Edits to a minibinder against the archaeal nucleoside-triphosphatase DRN25_02930

Target sequence, possibly one domain of the protein: MKVLITGRPQSGKTTLCKKVFHFLQSKITIGGMITEEIRENNRRMGFKLIDLISGKTGILAHVNIKGRKIGKYYVNIENLENIGIKALERAENSDLIIIDEIGPMELLSRKFNDKVIELFSQKRDILATIHYRIKHPIKNMKDVEIYFLNEKNREQITFKVIKKFGG

Starting binder, 70 residues: SREREERRRRSVELVREAIESKPEEPFFSLEEKRRFLNAAFDVLREDGFTEEELRELKREAQRRLRELEQ

Folding the sequences together gives this model.
Amino acid sequence: MKVLITGRPQSGKTTLCKKVFHFLQSKITIGGMITEEIRENNRRMGFKLIDLISGKTGILAHVNIKGRKIGKYYVNIENLENIGIKALERAENSDLIIIDEIGPMELLSRKFNDKVIELFSQKRDILATIHYRIKHPIKNMKDVEIYFLNEKNREQITFKVIKKFGG
Amino acid sequence: SREREERRRRSVELVREAIESKPEEPFFSLEEKRRFLNAAFDVLREDGFTEEELRELKREAQRRLRELEQ
Repeated sequence: MKVLITGRPQSGKTTLCKKVFHFLQSKITIGGMITEEIRENNRRMGFKLIDLISGKTGILAHVNIKGRKIGKYYVNIENLENIGIKALERAENSDLIIIDEIGPMELLSRKFNDKVIELFSQKRDILATIHYRIKHPIKNMKDVEIYFLNEKNREQITFKVIKKFGG
Repeated sequence: SREREERRRRSVELVREAIESKPEEPFFSLEEKRRFLNAAFDVLREDGFTEEELRELKREAQRRLRELEQ
């Protein structure tokens, strides 16, 4: 079963993934990647990747690094591939794979995109988030349930997702 | 059916686990816990639980929330 969470920026997609991970990690094996904001003085300066199995982290994007520009951020494609894709590979034997986020920065890597499509094409349980502007073939695959997250429904959707993967 | 009854039993267990959880990062503050539990009751109601069936769980939630306010 595959659940795809979309929503506008700051709708709580990453928070949902963290709550699902926290609640279910004692019951099932969970792997994959989560993206967290890097903040200084309440300013969002970038994003870091977290490998859920190994705990390894690295900068995905930042205002003050070398990389390909998306908006005000520069993207470290090497970290995305060396940490993010490795996190997804490490997760291939997990009960649940979390992929946060399939977005413009992550899709700069063709290797990342190919890995996402590969995982969605297999018989697997996946919880993924996708940037609301991204058109992606995984949205049209079988057994993909899509939820649009907002402030009014995010607790309800979070509980529904926990039920689906944790029973 | 047996399958439906098992799903309902697991749903009750999940709510009880959420009731007993600590209000810690990243899962809950006390206010977030209250909102999550209310949302969980709404989901169970949508799944066909009656207010009578939810009554004991709601009492358990209120007792736990009062306990944590200390």

The site lay mainly on two helical stretches of the target, K19 to L24 and R154 to G166, with hydrophobic F23, F159 and I162 among charged and polar neighbors. The binder met it with its first two helices and the loop between them. All structures and outcomes here were predicted by computation, and none was measured in an assay. Each mutant was made from the running best and compared with it.

The first mutant combined R10N, L14R and V15Q, all in helix 1, and the modelled interface deteriorated sharply. No reliable pose emerged. Binder R10 had rested against target G167, L14 against target F23, F159, I162 and K163, and V15 against target F159. Putting charged and polar groups on that largely hydrophobic surface was a plausible cause. The starting design remained the running best.

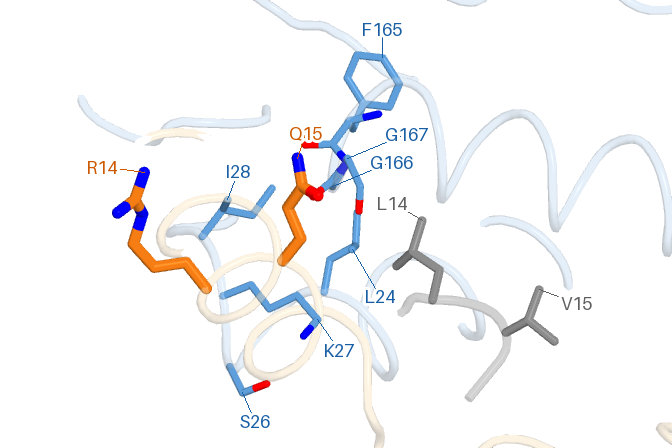
L14R and V15Q laid onto the earlier pose near target L24, K27 and G166, with old side chains gray, new ones orange and target residues blue. Here and below, any dashes link polar atoms that lie close in one sampled model; the description keeps to bonds found in a majority of the models.

A39S with D47A, both in helix 2, was expected to reduce affinity. Binder S39 sat against target E155 and Q156 just as the alanine had, but A47 gave up the salt bridge to target K163. The lost charge pair was the more visible explanation, though the serine could also have contributed. Neither edit was kept.

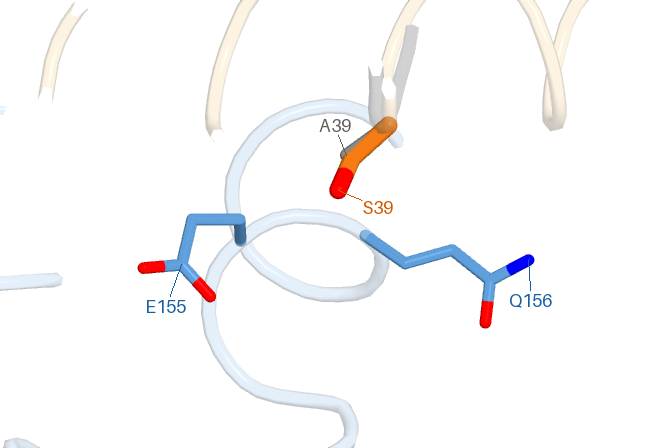
A39S beside target E155 and Q156.

The mutant carrying L14F, F28G and R55A was predicted to bind more tightly. Binder F14 retained contact with target F159 and I162 and reached L24, K27 and G166, while leaving F23 and K163. Binder S11 now met target K163, and binder P26 met target F23. The broad aromatic ring probably filled this hydrophobic patch better than leucine. Binder positions 28, in the loop, and 55, in helix 3, had no lasting target contact before or after, although indirect effects could not be excluded. All three edits entered the running best.

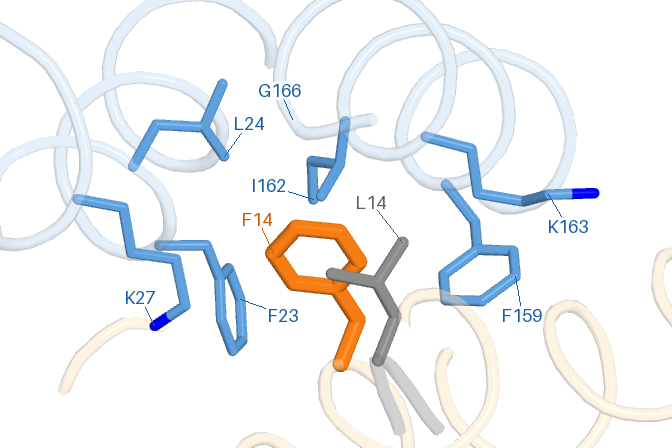
L14F among target F23, L24, K27, F159, I162, K163 and G166.

With E17P and F36V, predicted binding became much weaker and the binder had no dependable placement. Binder E17 had touched target F23 and formed a salt bridge with target K27, while binder F36 had covered target F23, E155, T158 and F159. Proline tends to break a helix and valine has far less reach than phenylalanine, so either edit could have been responsible. Both were dropped.

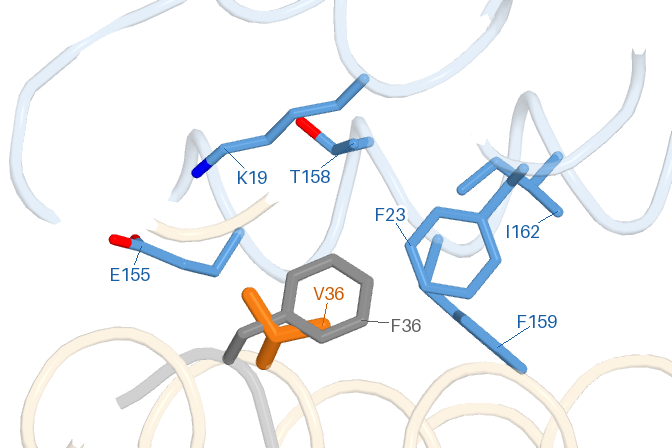
F36V near target F23, E155, T158 and F159.

E17D, P26E and E46R together were expected to reduce affinity greatly, and were set aside. Binder D17 preserved both the F23 contact and the K27 salt bridge on the target. In the loop, E26 hydrogen-bonded to target H22 but lost the proline's contacts with K19 and F23. In helix 2, R46 hydrogen-bonded to target Q156, yet placed a positive charge beside K160, formerly its salt-bridge partner. Binder F14 also left target F159, and binder F36 left target F23. The new hydrogen bonds apparently could not offset repulsion and poorer packing.

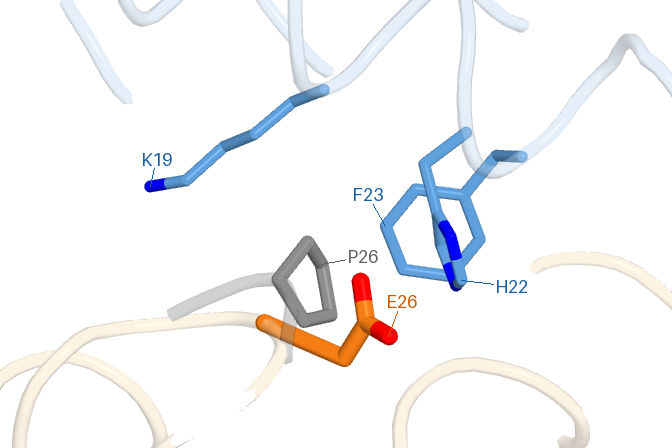
P26E beside target K19, H22 and F23.

The modelled interface deteriorated markedly with E25Y and A40F. Binder Y25 lay against target H22, which the glutamate had only grazed, and F40 touched target F159 as the alanine had. However, binder F36 traded target F23 and F159 for K19, and binder R35 no longer packed against target E155. The rigid ring at 40 may have crowded its helix 2 neighbors, but it was not tested alone. The running best stood.

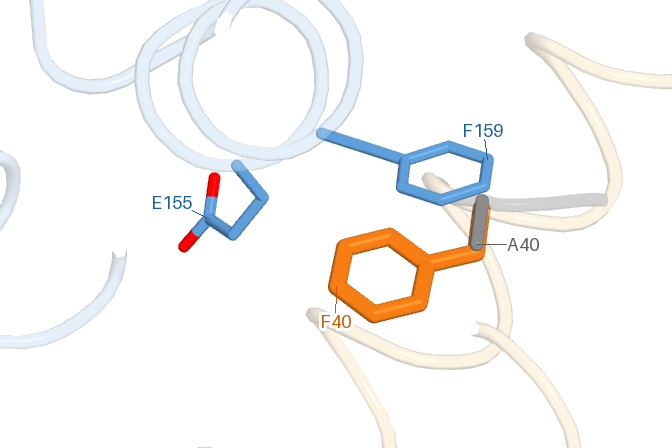
A40F near target E155 and F159.

A mutant with A18L, E25K and F27A was predicted to bind far more weakly and was discarded. Binder L18 still met target F23, but the loop residues K25 and A27 had no steady partners, whereas binder F27 had also rested on that ring. Binder F14 shifted from target L24 and I162 toward K163 and G167. A bulkier residue at 18 and a smaller one at 27 may have changed how helix 1 sat.

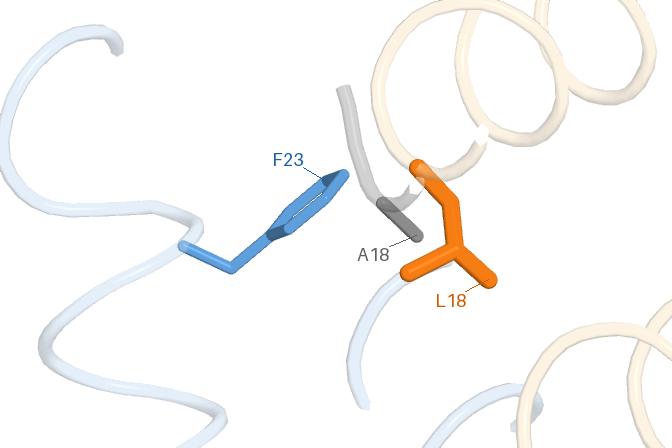
A18L beside target F23.

V15A plus V43L was expected to lower affinity substantially. Binder A15 only brushed target F159, while L43 kept the valine's neighbors, target Q156, F159 and K160. Nearby, binder L44 lost target F159 and binder E46 lost its salt bridge to target K160, suggesting that the longer leucine displaced this end of helix 2. The pair was not retained.

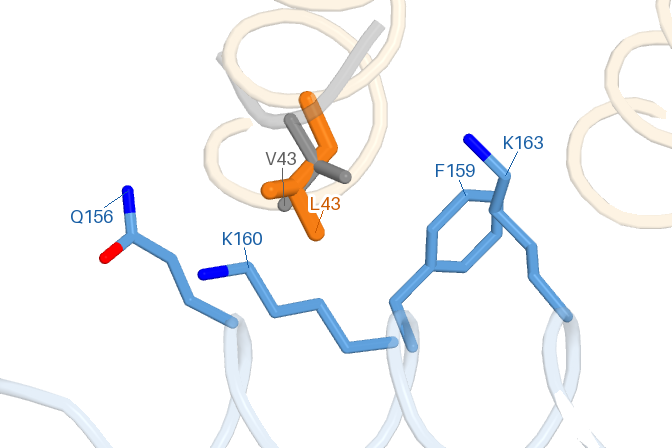
V43L among target Q156, F159, K160 and K163.

Combining P26Q, A39M and L44F made the modelled interface much worse, with no trustworthy pose. Binder P26 had lain against target K19, H22 and F23, A39 against target E155 and Q156, and L44 against target F159. A looser loop or extra bulk along helix 2 could have explained the result, but there were no new contacts to judge by. None of the edits carried forward.

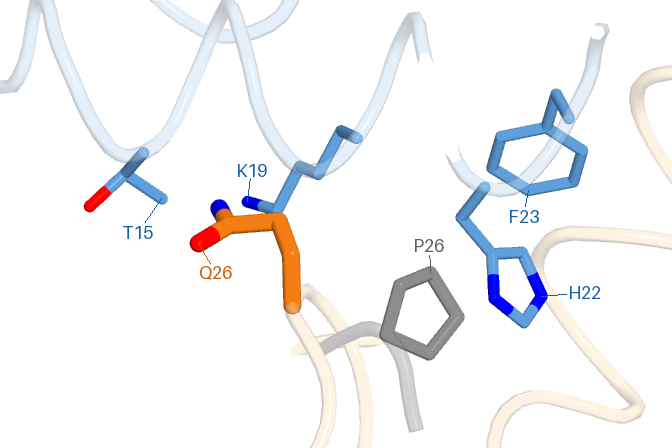
P26Q laid onto the earlier pose near target K19, H22 and F23.

E25F, A39H and A40L gave a large drop in predicted affinity and left the placement uncertain. Binder E25 had scarcely reached target H22, but the two alanines had directly faced the target, A39 at E155 and Q156 and A40 at F159. Enlarging both at once may have prevented helix 2 from approaching closely. The running best was unchanged.

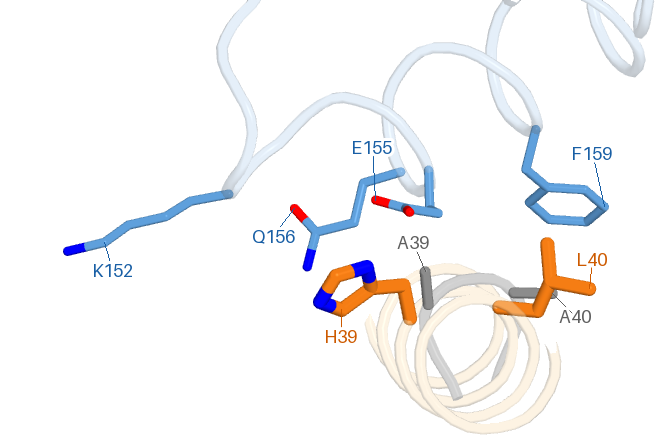
A39H and A40L near target E155, Q156 and F159.

The E17Y, R35N and A39N mutant was predicted to bind more weakly. Binder Y17 kept target F23 and gained packing and a hydrogen bond with H22, at the price of the K27 salt bridge. Binder N35 hardly reached target E155, the arginine's salt-bridge partner, while N39 kept the alanine's contacts. Losing the charge pairs probably outweighed both the tyrosine's gains and any relief from removing a positive charge near target R154. These edits were rejected.

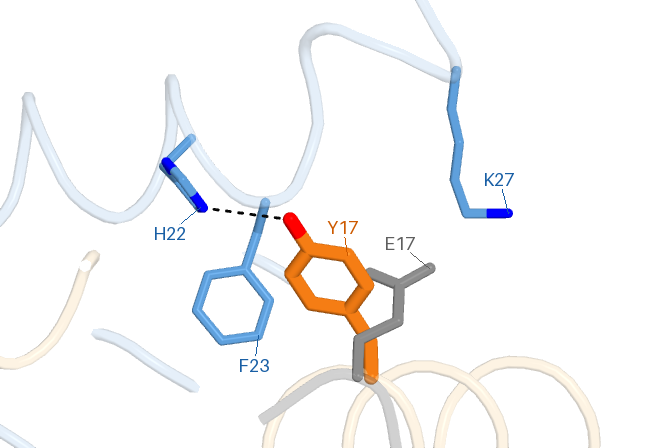
E17Y near target H22, F23 and K27.

Expected affinity fell steeply with R10E, F27W and A39Q, and no convincing pose was found. The edits reversed the charge beside target G167, enlarged the binder loop's ring against target F23, and lengthened the side chain facing target E155 and Q156. Because G167 ended the modelled chain, its carboxylate might have repelled a glutamate, though crowding at the other positions was also possible. Nothing was kept.

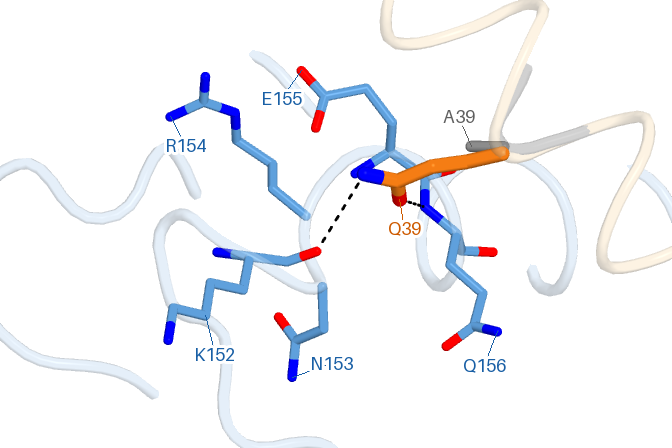
A39Q near target R154, E155 and Q156.

S11A, P26H and F36T caused the modelled interface to deteriorate severely, again without a settled pose. Binder S11 had touched target K163, and binder P26 had touched target K19, H22 and F23. Threonine at 36, like valine before it, was probably too short to span from target F23 to F159, though the other edits clouded that reading. The mutant was dropped.

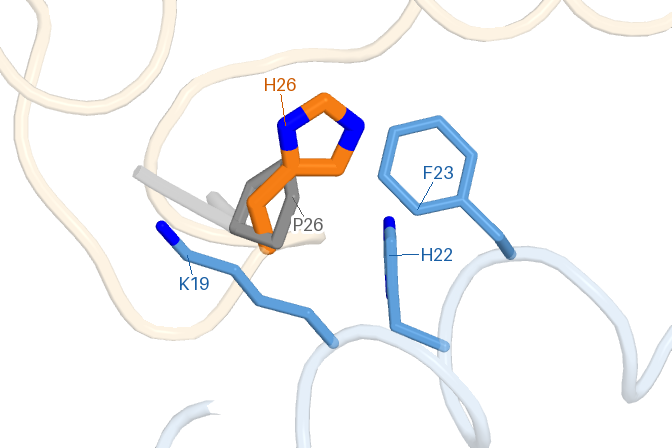
P26H beside target K19, H22 and F23.

R10I, E17D and A40E were expected to reduce affinity heavily and yielded no reliable pose. Binder R10 had met target G167 and A40 had met target F159. Aspartate at 17 had preserved the salt bridge to target K27 in an earlier mutant, so losing the arginine or putting a charge against F159 seemed likelier causes. The running best held.

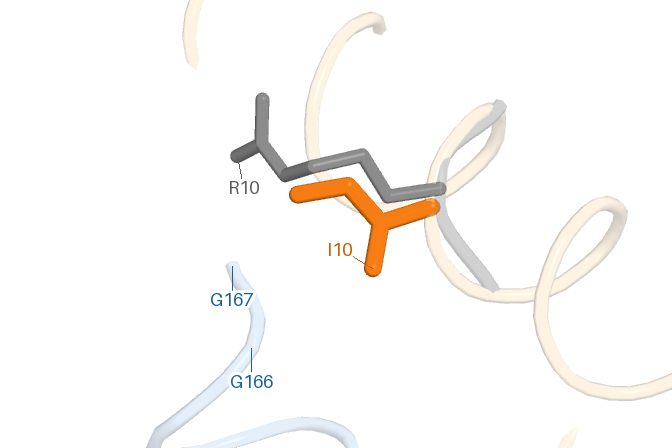
R10I laid onto the earlier pose near target G166 and G167.

With V15L and A40M, the modelled interface improved. Binder M40 lay against target F159, while L15 lost the valine's steady contact with that ring. Binder F36 exchanged target F159 for K19, binder F27 loosened from target F23, and binder R35 kept its salt bridge to target E155 with less packing. These contacts did not readily explain the gain. Flexible, nonpolar methionine may have fitted around F159 where the other replacements at 40 could not, but L15 may also have helped. Both edits joined the running best.

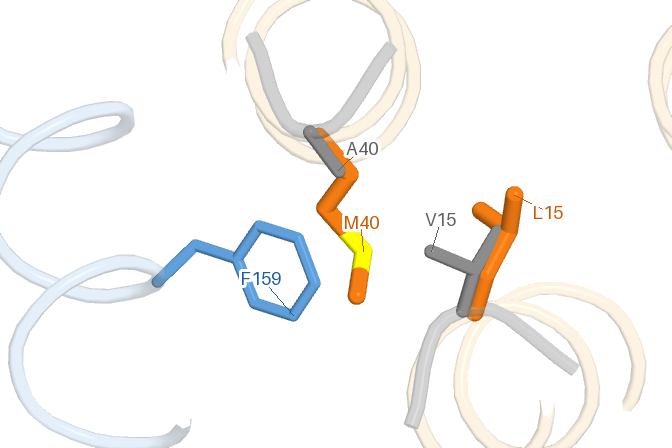
A40M and V15L near target F159.

E25L with D47Q was predicted to bind much more weakly and was not adopted. Binder L25 grazed target H22 no more closely than the glutamate had. Binder Q47 replaced the salt bridge to target K163 with a hydrogen bond, and binder P26 regained target K19. The neutral amide appeared to be a poor substitute for the charge, although both edits removed an acid and either could have mattered.

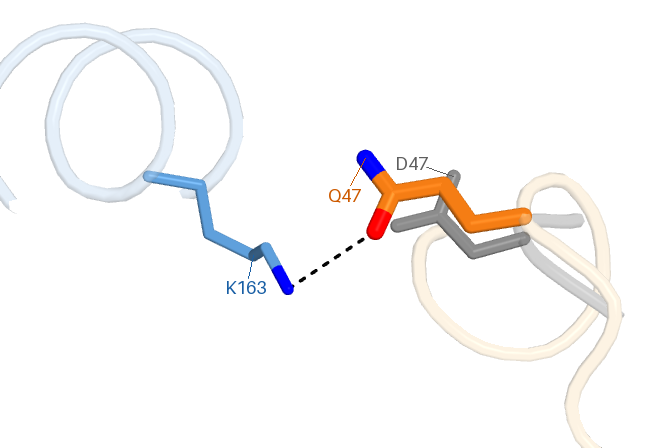
D47Q beside target K163.

The mutant with F14L, P26G and A55R was expected to reduce affinity. Binder L14 kept target F159 and I162 and picked up K163, but lost F23, L24, K27 and G166. Binder G26 made only glancing contact with target K19 and H22, and R55 had no steady partner. Binder F27 and F36 recovered target F23 and F159, respectively, and binder E25 gained a backbone hydrogen bond to target H22. The result fitted a preference for phenylalanine at 14, without separating it from the lost proline or the restored arginine. The running best stayed.

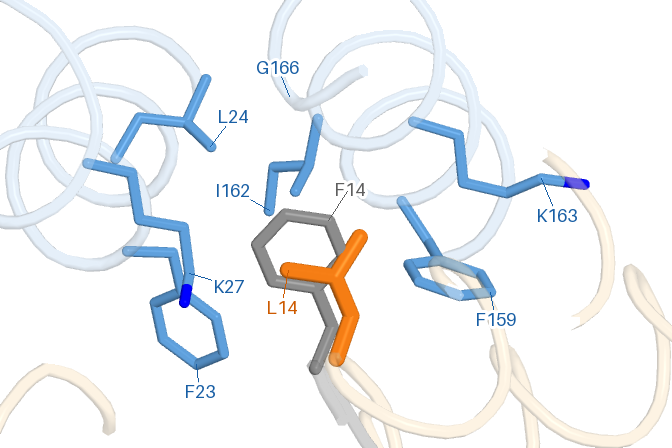
F14L among target F23, L24, K27, F159, I162, K163 and G166.

Predicted binding weakened drastically with E25L, R35Q and D47N, and the pose became unreliable. Binder E25 had been marginal at target H22, but R35 and D47 had formed salt bridges with target E155 and K163. Neutralizing both probably deprived helix 2 of an anchor at each end of its contact face. These edits were left behind.

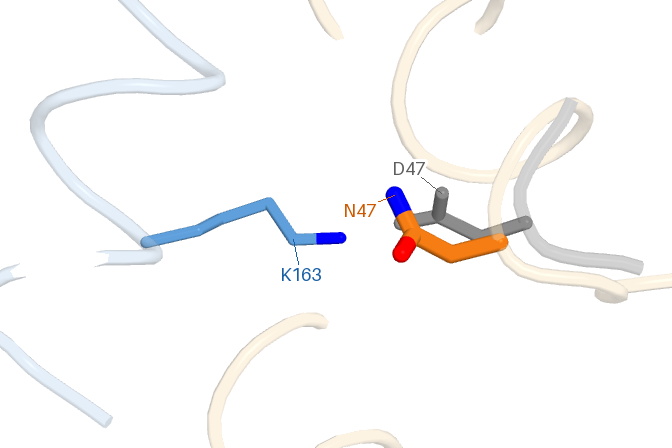
D47N laid onto the earlier pose beside target K163.

F27Q, F36W and D47Y likewise left the modelled interface far worse, with no credible pose. Binder F27 had only skimmed target K19 and F23, whereas F36 had sat among target K19, F23, E155 and T158. Tryptophan may have been too large for that space, and tyrosine could not replace the salt bridge to target K163. None was retained.

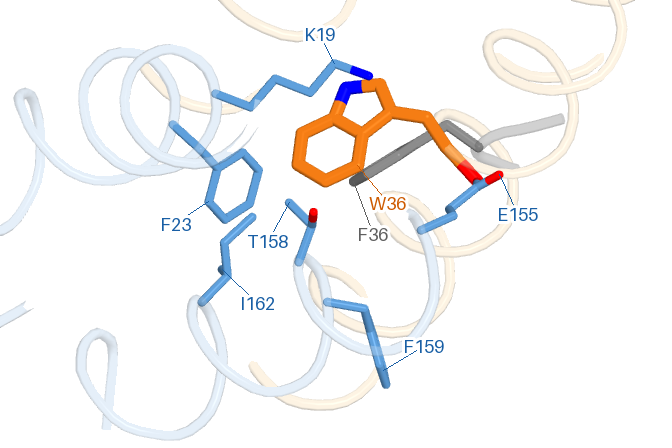
F36W among target K19, F23, E155, T158, F159 and I162.

The best design overall carried L14F, V15L, F28G, A40M and R55A. It was predicted to bind far more tightly than the starting binder, with a confidently modelled interface.

Final sequence: SREREERRRRSVEFLREAIESKPEEPFGSLEEKRRFLNAMFDVLREDGFTEEELAELKREAQRRLRELEQ

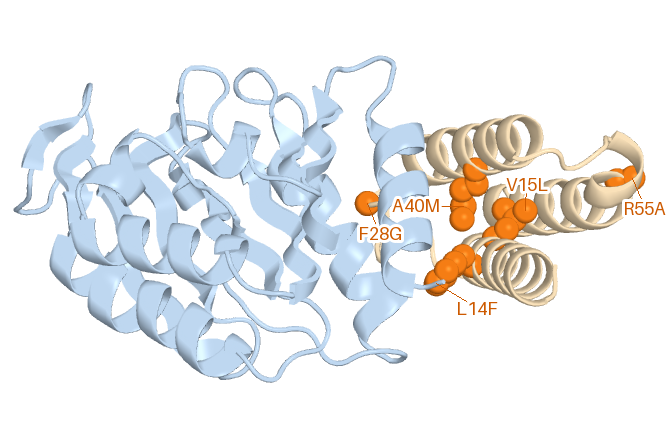
The final complex, with the target pale blue, the binder pale orange and side chains that differ from the start as orange spheres.

The predictions favored a well-fitted hydrophobic center on target F23, L24, F159 and I162. On the binder, that meant phenylalanine at 14 and 36, methionine at 40 alongside leucine at 15, and V43 and L44 against target F159. They also favored alanine at 18, facing target F23, alanine at 39, facing target E155 and Q156, and proline at 26, against target H22 and F23.

Around that center, the predictions favored complementary charges: binder E17 with target K27, R35 with E155, E46 with K160 and D47 with K163. Binder R10 added a hydrogen bond to the backbone of target G167, a contact that may depend on where the modelled chain ended.

The changes to avoid, as predicted, were neutralizing or reversing those charges, placing charged groups in the hydrophobic center, enlarging binder positions 18, 39 or 43, and replacing P26 or F36. Every edit was tested in company with others, so these preferences were inferred from combinations, and the best supported came from positions changed repeatedly, such as 26, 36, 39 and 47.